A glutamate sits at the centre of this site on a MarR family protein from Eubacteriales, with a glycine beside it, histidines close by and a patch of nonpolar side chains further along the surface. The binder is a 64-residue, three-helix minibinder. All structures and outcomes here are computed rather than measured, with effects on binding inferred from how the predicted interfaces are rated.

Target sequence: MPMPEHIGIYINAASKHIRRHLDSIFYEYEHLTGTQACVLGEISHADQEGWPYYQKNIEHHFGMRRSSANSLISSMEQNGYLTRAPVKEDARLKRLVLTEKGQKTSNNIKQRLDDFEASLSALYTTEEQAELLSLLKRLIDQVPDPKCTSCSNSTHQERM

Starting binder sequence: SSATARYFAFLLRLGALFGTRRHARILARRARRFLRRNADDPDPDVARLARLYRDFRRYILGER

The predicted pose of the binder on its target:
Amino acid sequence: MPMPEHIGIYINAASKHIRRHLDSIFYEYEHLTGTQACVLGEISHADQEGWPYYQKNIEHHFGMRRSSANSLISSMEQNGYLTRAPVKEDARLKRLVLTEKGQKTSNNIKQRLDDFEASLSALYTTEEQAELLSLLKRLIDQVPDPKCTSCSNSTHQERM
Amino acid sequence: SSATARYFAFLLRLGALFGTRRHARILARRARRFLRRNADDPDPDVARLARLYRDFRRYILGER
């Protein structure tokens, strides 16, 4: 039985296929979840800039409780992506430092995202890509996000 | 500055695909700060980041 001719069903199906495909690529080749990939990216960015990155930064950036952040970091440490180092100025701080494997994995993730985007682009001509983007942007603009109360409300909860 | 802009673009792409709404908002604020501090930088990577940032705010965060 073919899918119904409803725009929303096809948009939803495409989104699920893309997300599951990326999750499979990251898990199969890099052994990471999407959240772990984001965390690794943050630590890699800080390392490139010469900035320290702490467990507290994960708690803040991702809205995680301390126990959840600790579990995620412990898993990544056990899998060899990072280590925790004490901070001389404040023993309560744990600096997160990428291993050689962690640095390589961060680079691999970037390449896999580039390759994935290229594979999507290859499905379409340049004209088709422009049209598809225009149509998707219109959809996003015109269908409000019900989970974003500040985005749709009047004066009190405006967000950046 | 080129390297920094490329890392922000990478982080925004990851955030758009996998990030929580909180992570996405914080990334956008950090990217905006970088772009403001580098408003006069002619580097093409900074320009590309600025375009990605505007689309990210509008289409990922739902901000105008």

Binder helix 1 runs from target Q48 and E49, past G41 and the central glutamate, E42, to the nonpolar patch around L22, F26 and L113. Helix 2 meets target E42, H61 and F62, while helix 3 rests against target K137, I140 and D141. Every substitution is in the binder, and each mutant is made from and compared with the current lead, initially the starting design.

## Mutant 1: R57W

R57W underperforms the starting design in silico by a wide margin. Neither arginine nor tryptophan makes a consistent target contact from this helix 3 position, and elsewhere binder L14 gains packing against target F26. The contacts do not explain the drop.

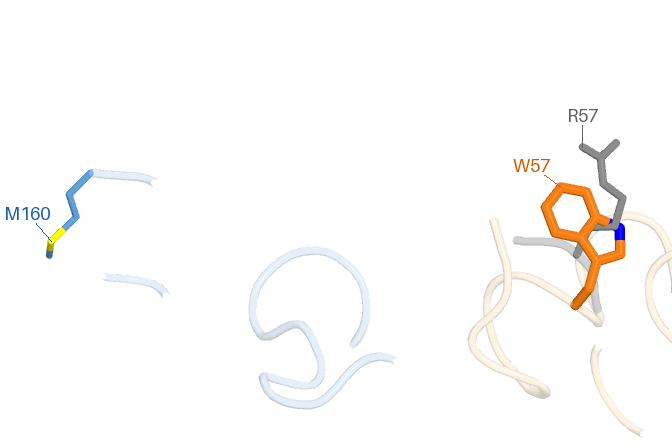
R57W with target M160, showing the old side chain in gray, the new one in orange and the target in blue. In every panel, a dashed line is a polar contact in that particular model; the text goes by what most predictions agree on, which may be fewer bonds.

## Mutant 2: L11H+R13W

The helix 1 pair L11H+R13W underperforms in silico. L11 lies against target G41, E42 and H45, whereas histidine retains only G41, hydrogen bonding to its backbone. W13 trades a salt bridge with target D114 for packing against F116 and E117. Hydrogen bonds to target S44 and E49 also disappear, so the new contacts may not repay the losses along the helix.

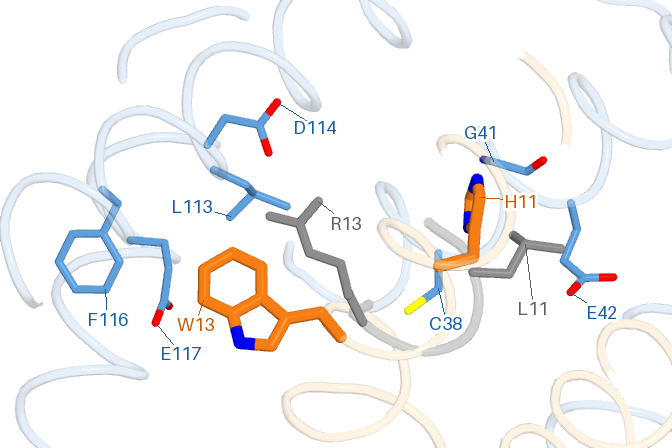
L11H+R13W with target G41, E42, D114, F116 and E117.

## Mutant 3: F18Y+R21Y

With F18Y+R21Y, the binder underperforms in silico. At the end of helix 1, Y18 keeps target F26 and G34, reaches R19 and hydrogen bonds to D23, but leaves L22. Position 21 only grazes target C148 with either side chain. A hydroxyl may suit the nonpolar patch poorly, although either substitution could be responsible.

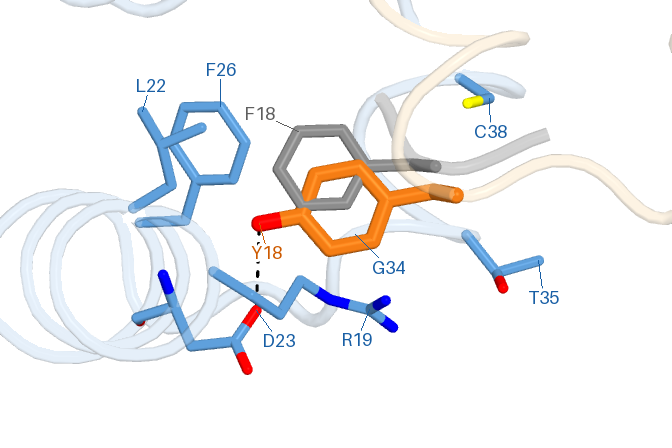
F18Y among target R19, L22, D23, F26 and G34.

## Mutant 4: L14Y+Y59L

L14Y+Y59L strongly underperforms the current lead in silico. L14 fits against target A37, C38 and L113; tyrosine contacts L22 instead, and the binder shifts, with its Y7 moving from target S44 to E42. On helix 3, L59 preserves packing with target K137 and I140. Crowding at position 14 is a plausible cause, but it is not tested alone.

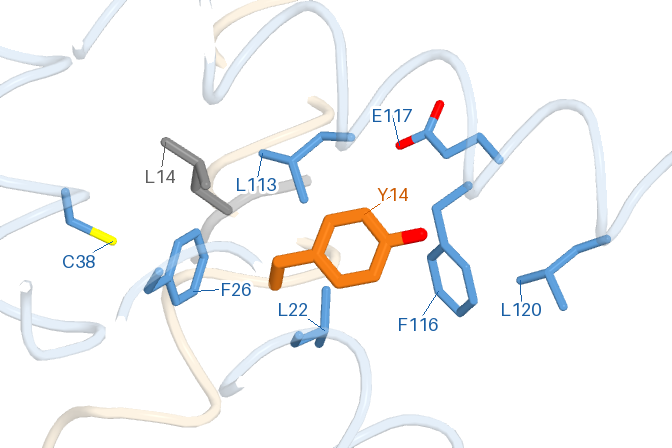
L14Y with target L22, F26, C38 and L113.

## Mutant 5: R22L+L61E

In silico, R22L+L61E underperforms by a large margin. R22 on helix 2 rests against target F62 and G63, while leucine only skims the stretch from H60 to G63. Binder T4 also loses packing with target E49. Position 61 has no lasting target contact in either form, so any effect there may act through the binder's own fold.

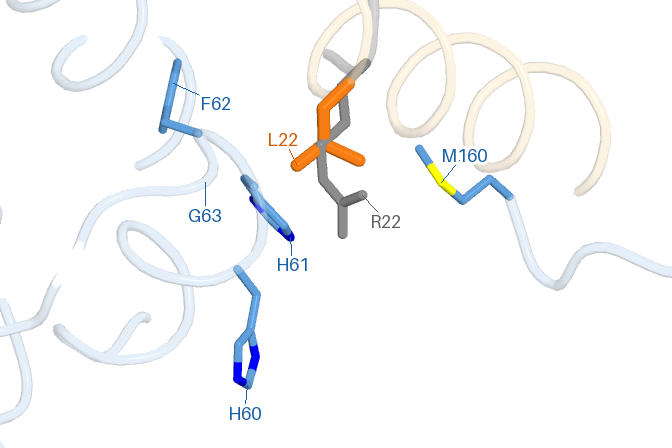
R22L beside target H60, H61, F62 and G63.

## Mutant 6: F18Y+H23A

The F18Y+H23A mutant underperforms in silico. Y18 again gains a hydrogen bond to target D23 and loses L22. On helix 2, H23 touches target C38 and F62 and hydrogen bonds to E42, but alanine reaches only F62. Both substitutions remove packing, and their effects cannot be separated here.

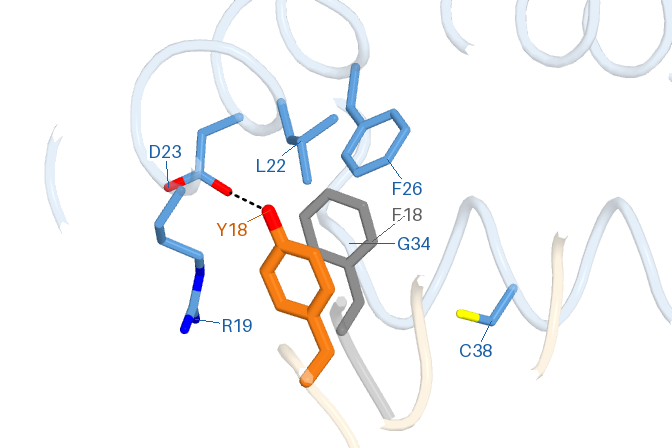
F18Y with target L22, D23, F26 and G34.

## Mutant 7: R58K+Y59K

Two lysines on helix 3, R58K+Y59K, make the design underperform severely in silico. In the current lead, R58 forms a salt bridge with target D141, and Y59 lies against K137 and I140. The mutant cannot be placed reliably on the target. Replacing a ring with a positive charge beside target K137 could be unfavorable, but there are no dependable contacts to confirm this.

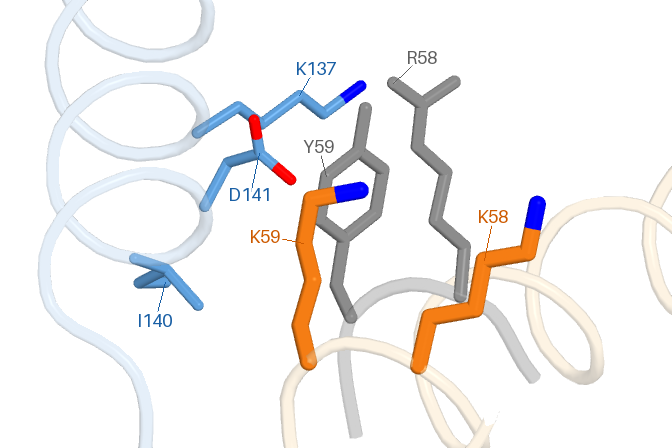
R58K+Y59K with target K137, I140 and D141.

## Mutant 8: A3P

A3P outperforms the starting design in silico and becomes the current lead. Alanine and proline both merely brush target Q48, so direct contacts do not account for the gain. Proline is often well accommodated in the first turn of a helix and may steady the start of helix 1.

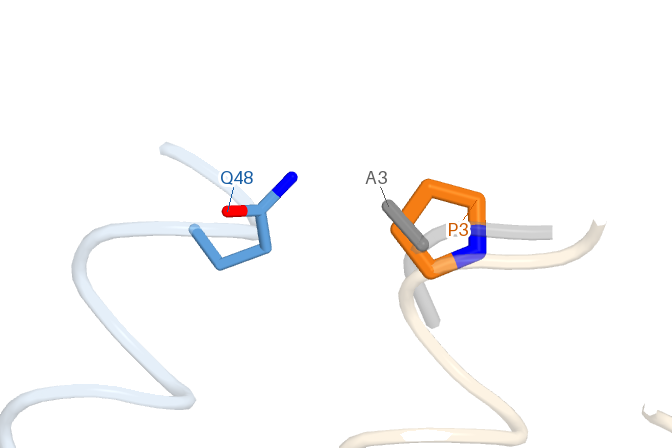
A3P beside target Q48.

## Mutant 9: R13E+R58L

Against the new lead, R13E+R58L underperforms in silico. Both arginines give up salt bridges: E13 puts a negative charge next to target D114, and L58 no longer reaches D141. Binder R22 gains hydrogen bonds to target H60 while losing one to G63. Repulsion at D114 is a likely contributor, though the pair does not isolate it.

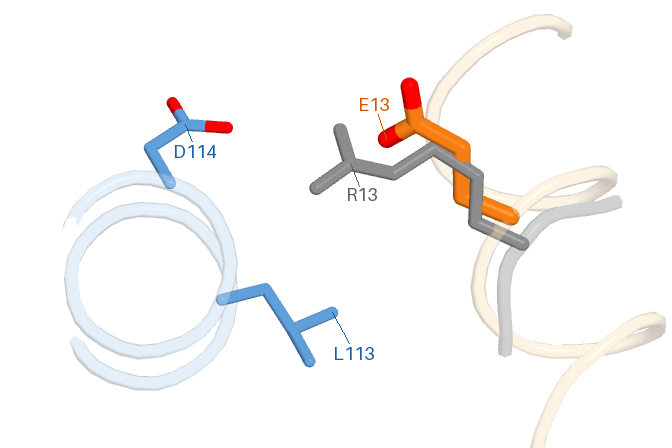
R13E with target L113 and D114.

## Mutant 10: L11V+F18I

L11V+F18I, which places two beta-branched residues in helix 1, underperforms in silico. The shorter V11 loses leucine's packing with target G41, E42 and H45, while I18 still meets L22, F26 and G34. Hydrogen bonds to target E49 and R19 are lost as others form elsewhere. Reduced reach at position 11 and lower helix propensity may both contribute.

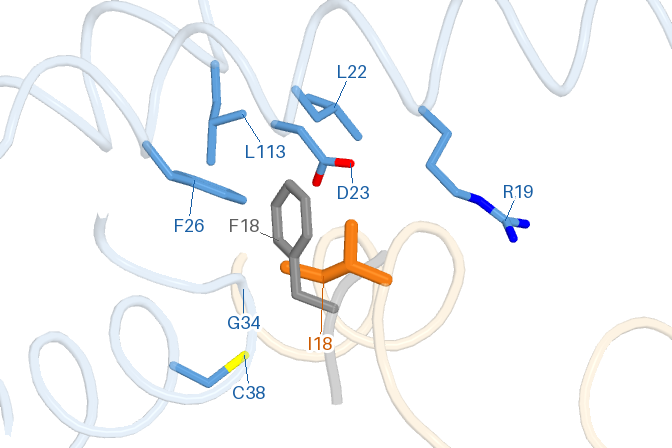
F18I among target L22, F26 and G34.

## Mutant 11: R21M

The single substitution R21M underperforms in silico. R21, early in helix 2, makes only glancing contact with target C148, and methionine has no persistent partner. Binder Y7 gains a hydrogen bond to target E42, while L11 loses target G41. These small changes offer no clear explanation.

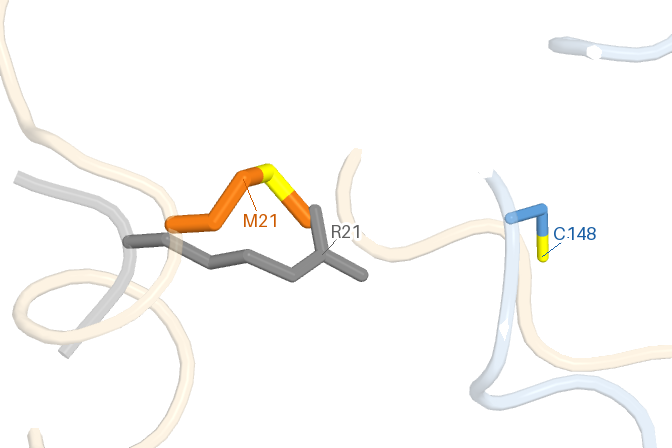
R21M with target C148.

## Mutant 12: H23Q

H23Q underperforms the current lead heavily in silico. Glutamine loses the hydrogen bond to target E42 and the packing with C38, and only grazes T35 and F62. The binder shifts, and its L11 leaves target G41 and E42. Since glutamine can also donate hydrogen bonds, the shape of the histidine ring probably matters as well as its polarity.

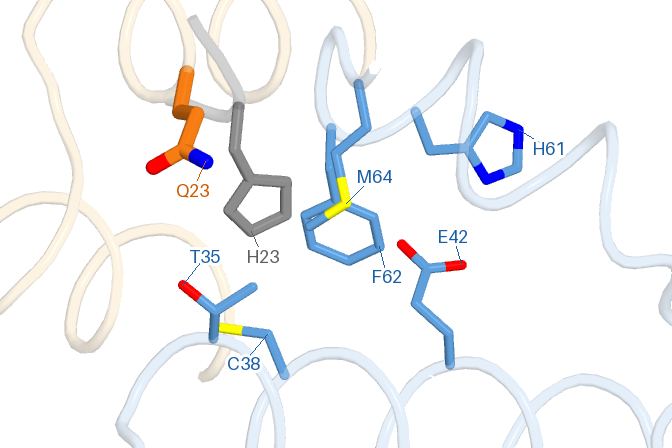
H23Q with target T35, C38, E42 and F62.

## Mutant 13: H23V

At the same position, H23V underperforms in silico. Valine cannot replace histidine's hydrogen bond to target E42 and makes only faint contact with T35 and F62. Binder L11 again loses target G41 and E42, suggesting that a small nonpolar group is a poor substitute for the polar ring.

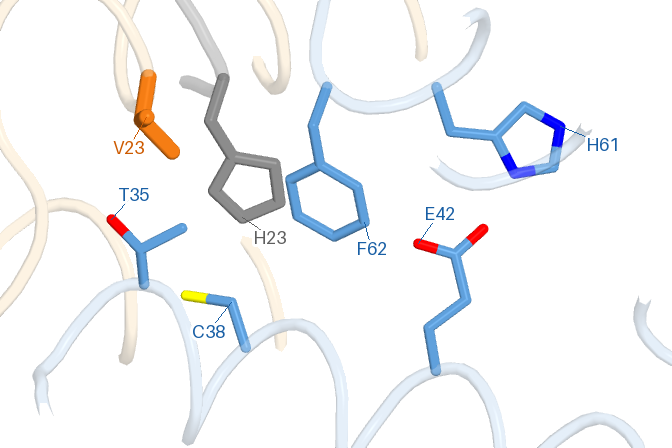
H23V among target T35, C38, E42 and F62.

## Mutant 14: T4S+H23Q

T4S+H23Q underperforms the current lead in silico. T4 hydrogen bonds to and rests against target E49, whereas serine scarcely reaches H45 and E49. Q23 again loses target C38 and E42, and the binder shifts. The deficit is smaller than for H23Q alone, perhaps because binder Y7 now hydrogen bonds to target E42.

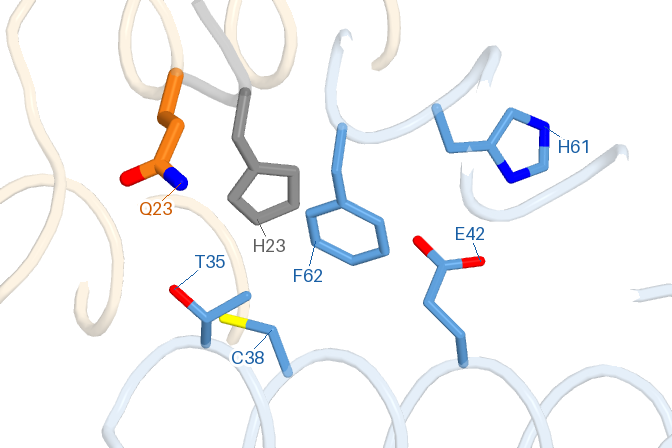
H23Q with target C38, E42, H61 and F62.

## Mutant 15: Y7H+H23Y

In silico, Y7H+H23Y outperforms the current lead, and both substitutions are carried forward. Y23 keeps the hydrogen bond to target E42 and the contacts with C38 and F62, and adds packing against E42 and H61. H7 retains target S44, H45 and Q48, while the backbone of binder P3 gains a hydrogen bond to Q48. The larger ring at position 23 seems to fill its site more fully, but neither substitution can be credited alone.

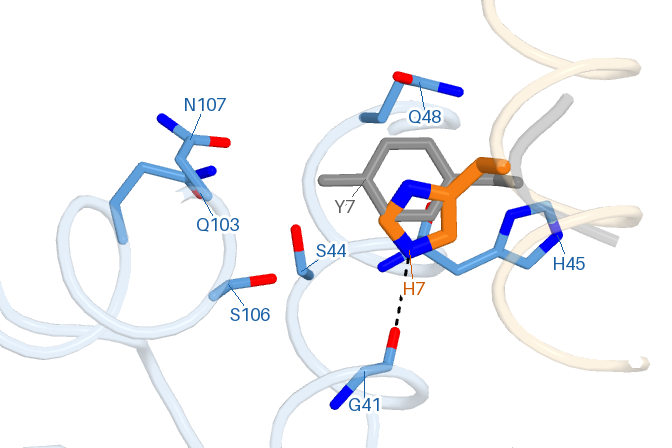
Y7H with target G41, S44, H45 and Q48.

## Mutant 16: L17Y+F34I

Adding L17Y+F34I gives a mutant that outperforms the current lead in silico and replaces it. Like leucine, Y17 contacts target L22 and hydrogen bonds to R19 through its backbone. It also extends across target L113, F116 and E117, hydrogen bonding to E117, although binder L14 loses L113. Position 34 on helix 2 has no stable target contact before or after. Y17 offers the more visible explanation, but I34 could act through the fold.

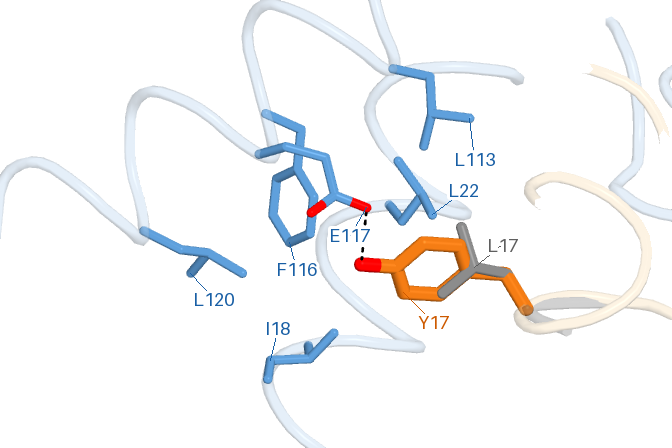
L17Y among target L22, L113, F116 and E117.

## Mutant 17: Y17R+R58I

Y17R+R58I greatly underperforms in silico. It removes the ring lying against target L22, L113 and F116 along with the salt bridge to D141, and no trustworthy arrangement of the complex emerges. A charged side chain may be costly in that largely nonpolar setting, even with target E117 nearby.

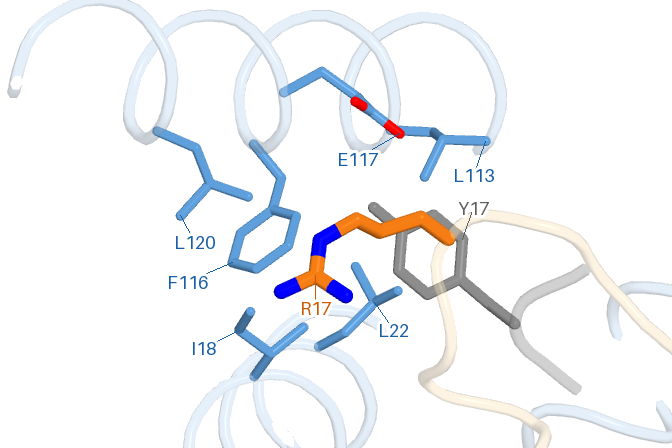
Y17R laid onto the earlier design's pose, with target L22, L113, F116 and E117.

## Mutant 18: R58N

R58N roughly matches the current lead in silico and is not retained. Asparagine loses the salt bridge to target D141 and finds no other regular partner. That bridge therefore appears dispensable, which points toward the accompanying substitutions at positions 59, 13 and 17 in the earlier R58 mutants, although those placed different residues at 58.

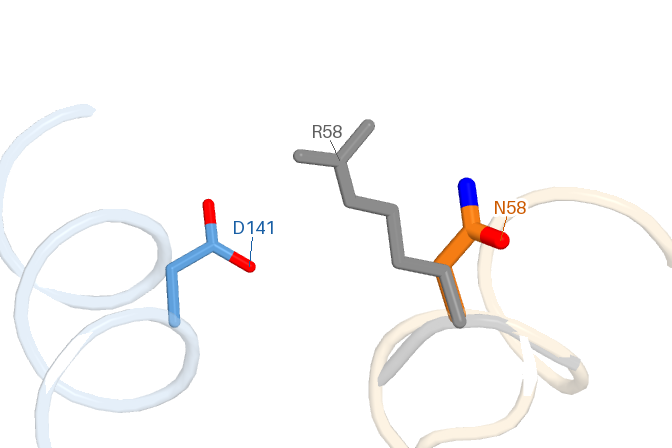
R58N with target D141.

## Mutant 19: F18Y+Y23K

The combination F18Y+Y23K underperforms in silico. Y18 keeps all of phenylalanine's partners, including target L22, and adds C38 and hydrogen bonds to D23. K23 retains only target F62, losing C38, E42 and H61; despite its charge, it forms no salt bridge with E42. Loss of the ring at position 23 is the likelier cause.

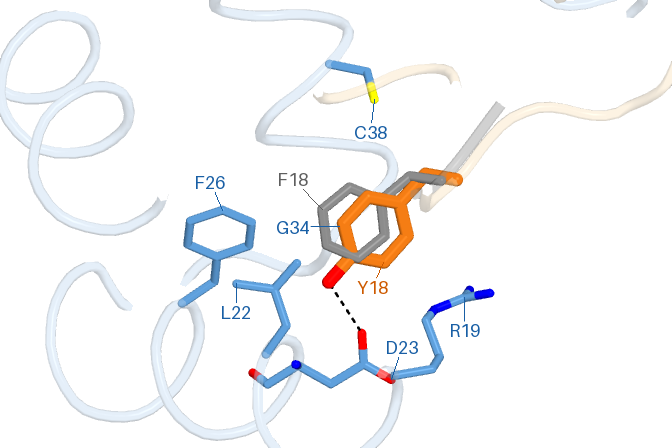
F18Y with target R19, L22, D23, F26 and C38.

## The final design

The best design is mutant 16, which carries A3P+Y7H+L17Y+H23Y+F34I. It far outperforms the starting design in silico, and its interface is predicted with confidence.

Final binder sequence: SSPTARHFAFLLRLGAYFGTRRYARILARRARRILRRNADDPDPDVARLARLYRDFRRYILGER

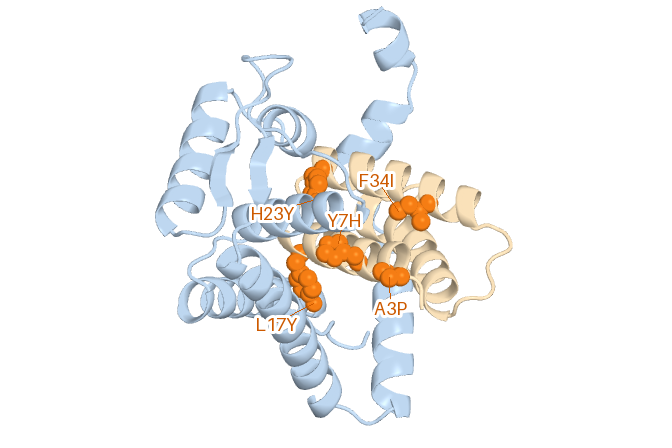
The final complex, with the target in pale blue, the binder in pale orange and side chains that differ from the start as orange spheres.

At the centre of the site, the predictions favor a hydrogen-bonding ring at binder position 23, tyrosine or histidine, that reaches target E42 while lying against C38 and F62. Glutamine and valine underperform there alone, as do alanine and lysine in pairs.

Along helix 1, the favored design has leucines at 11 and 14, tyrosine at 17 spanning target L22, L113, F116 and E117, and phenylalanine at 18 against target F26 and G34. Tyrosine at 18 appears only in underperforming pairs, so its own effect is unresolved. Proline is favored at 3, with T4 and H7 meeting the polar surface around target H45, Q48 and E49.

At the edges, the predictions support keeping binder R13 opposite target D114, R21 and R22 at the start of helix 2, and Y59 against target K137 and I140, while position 58 tolerates asparagine. Paired substitutions suggest avoiding a shorter side chain at 11, a negative charge at 13, extra bulk at 14, and positive charges at 17 or 59. Positions away from the interface also need care, since R57W carries a large predicted cost without any consistent target contact.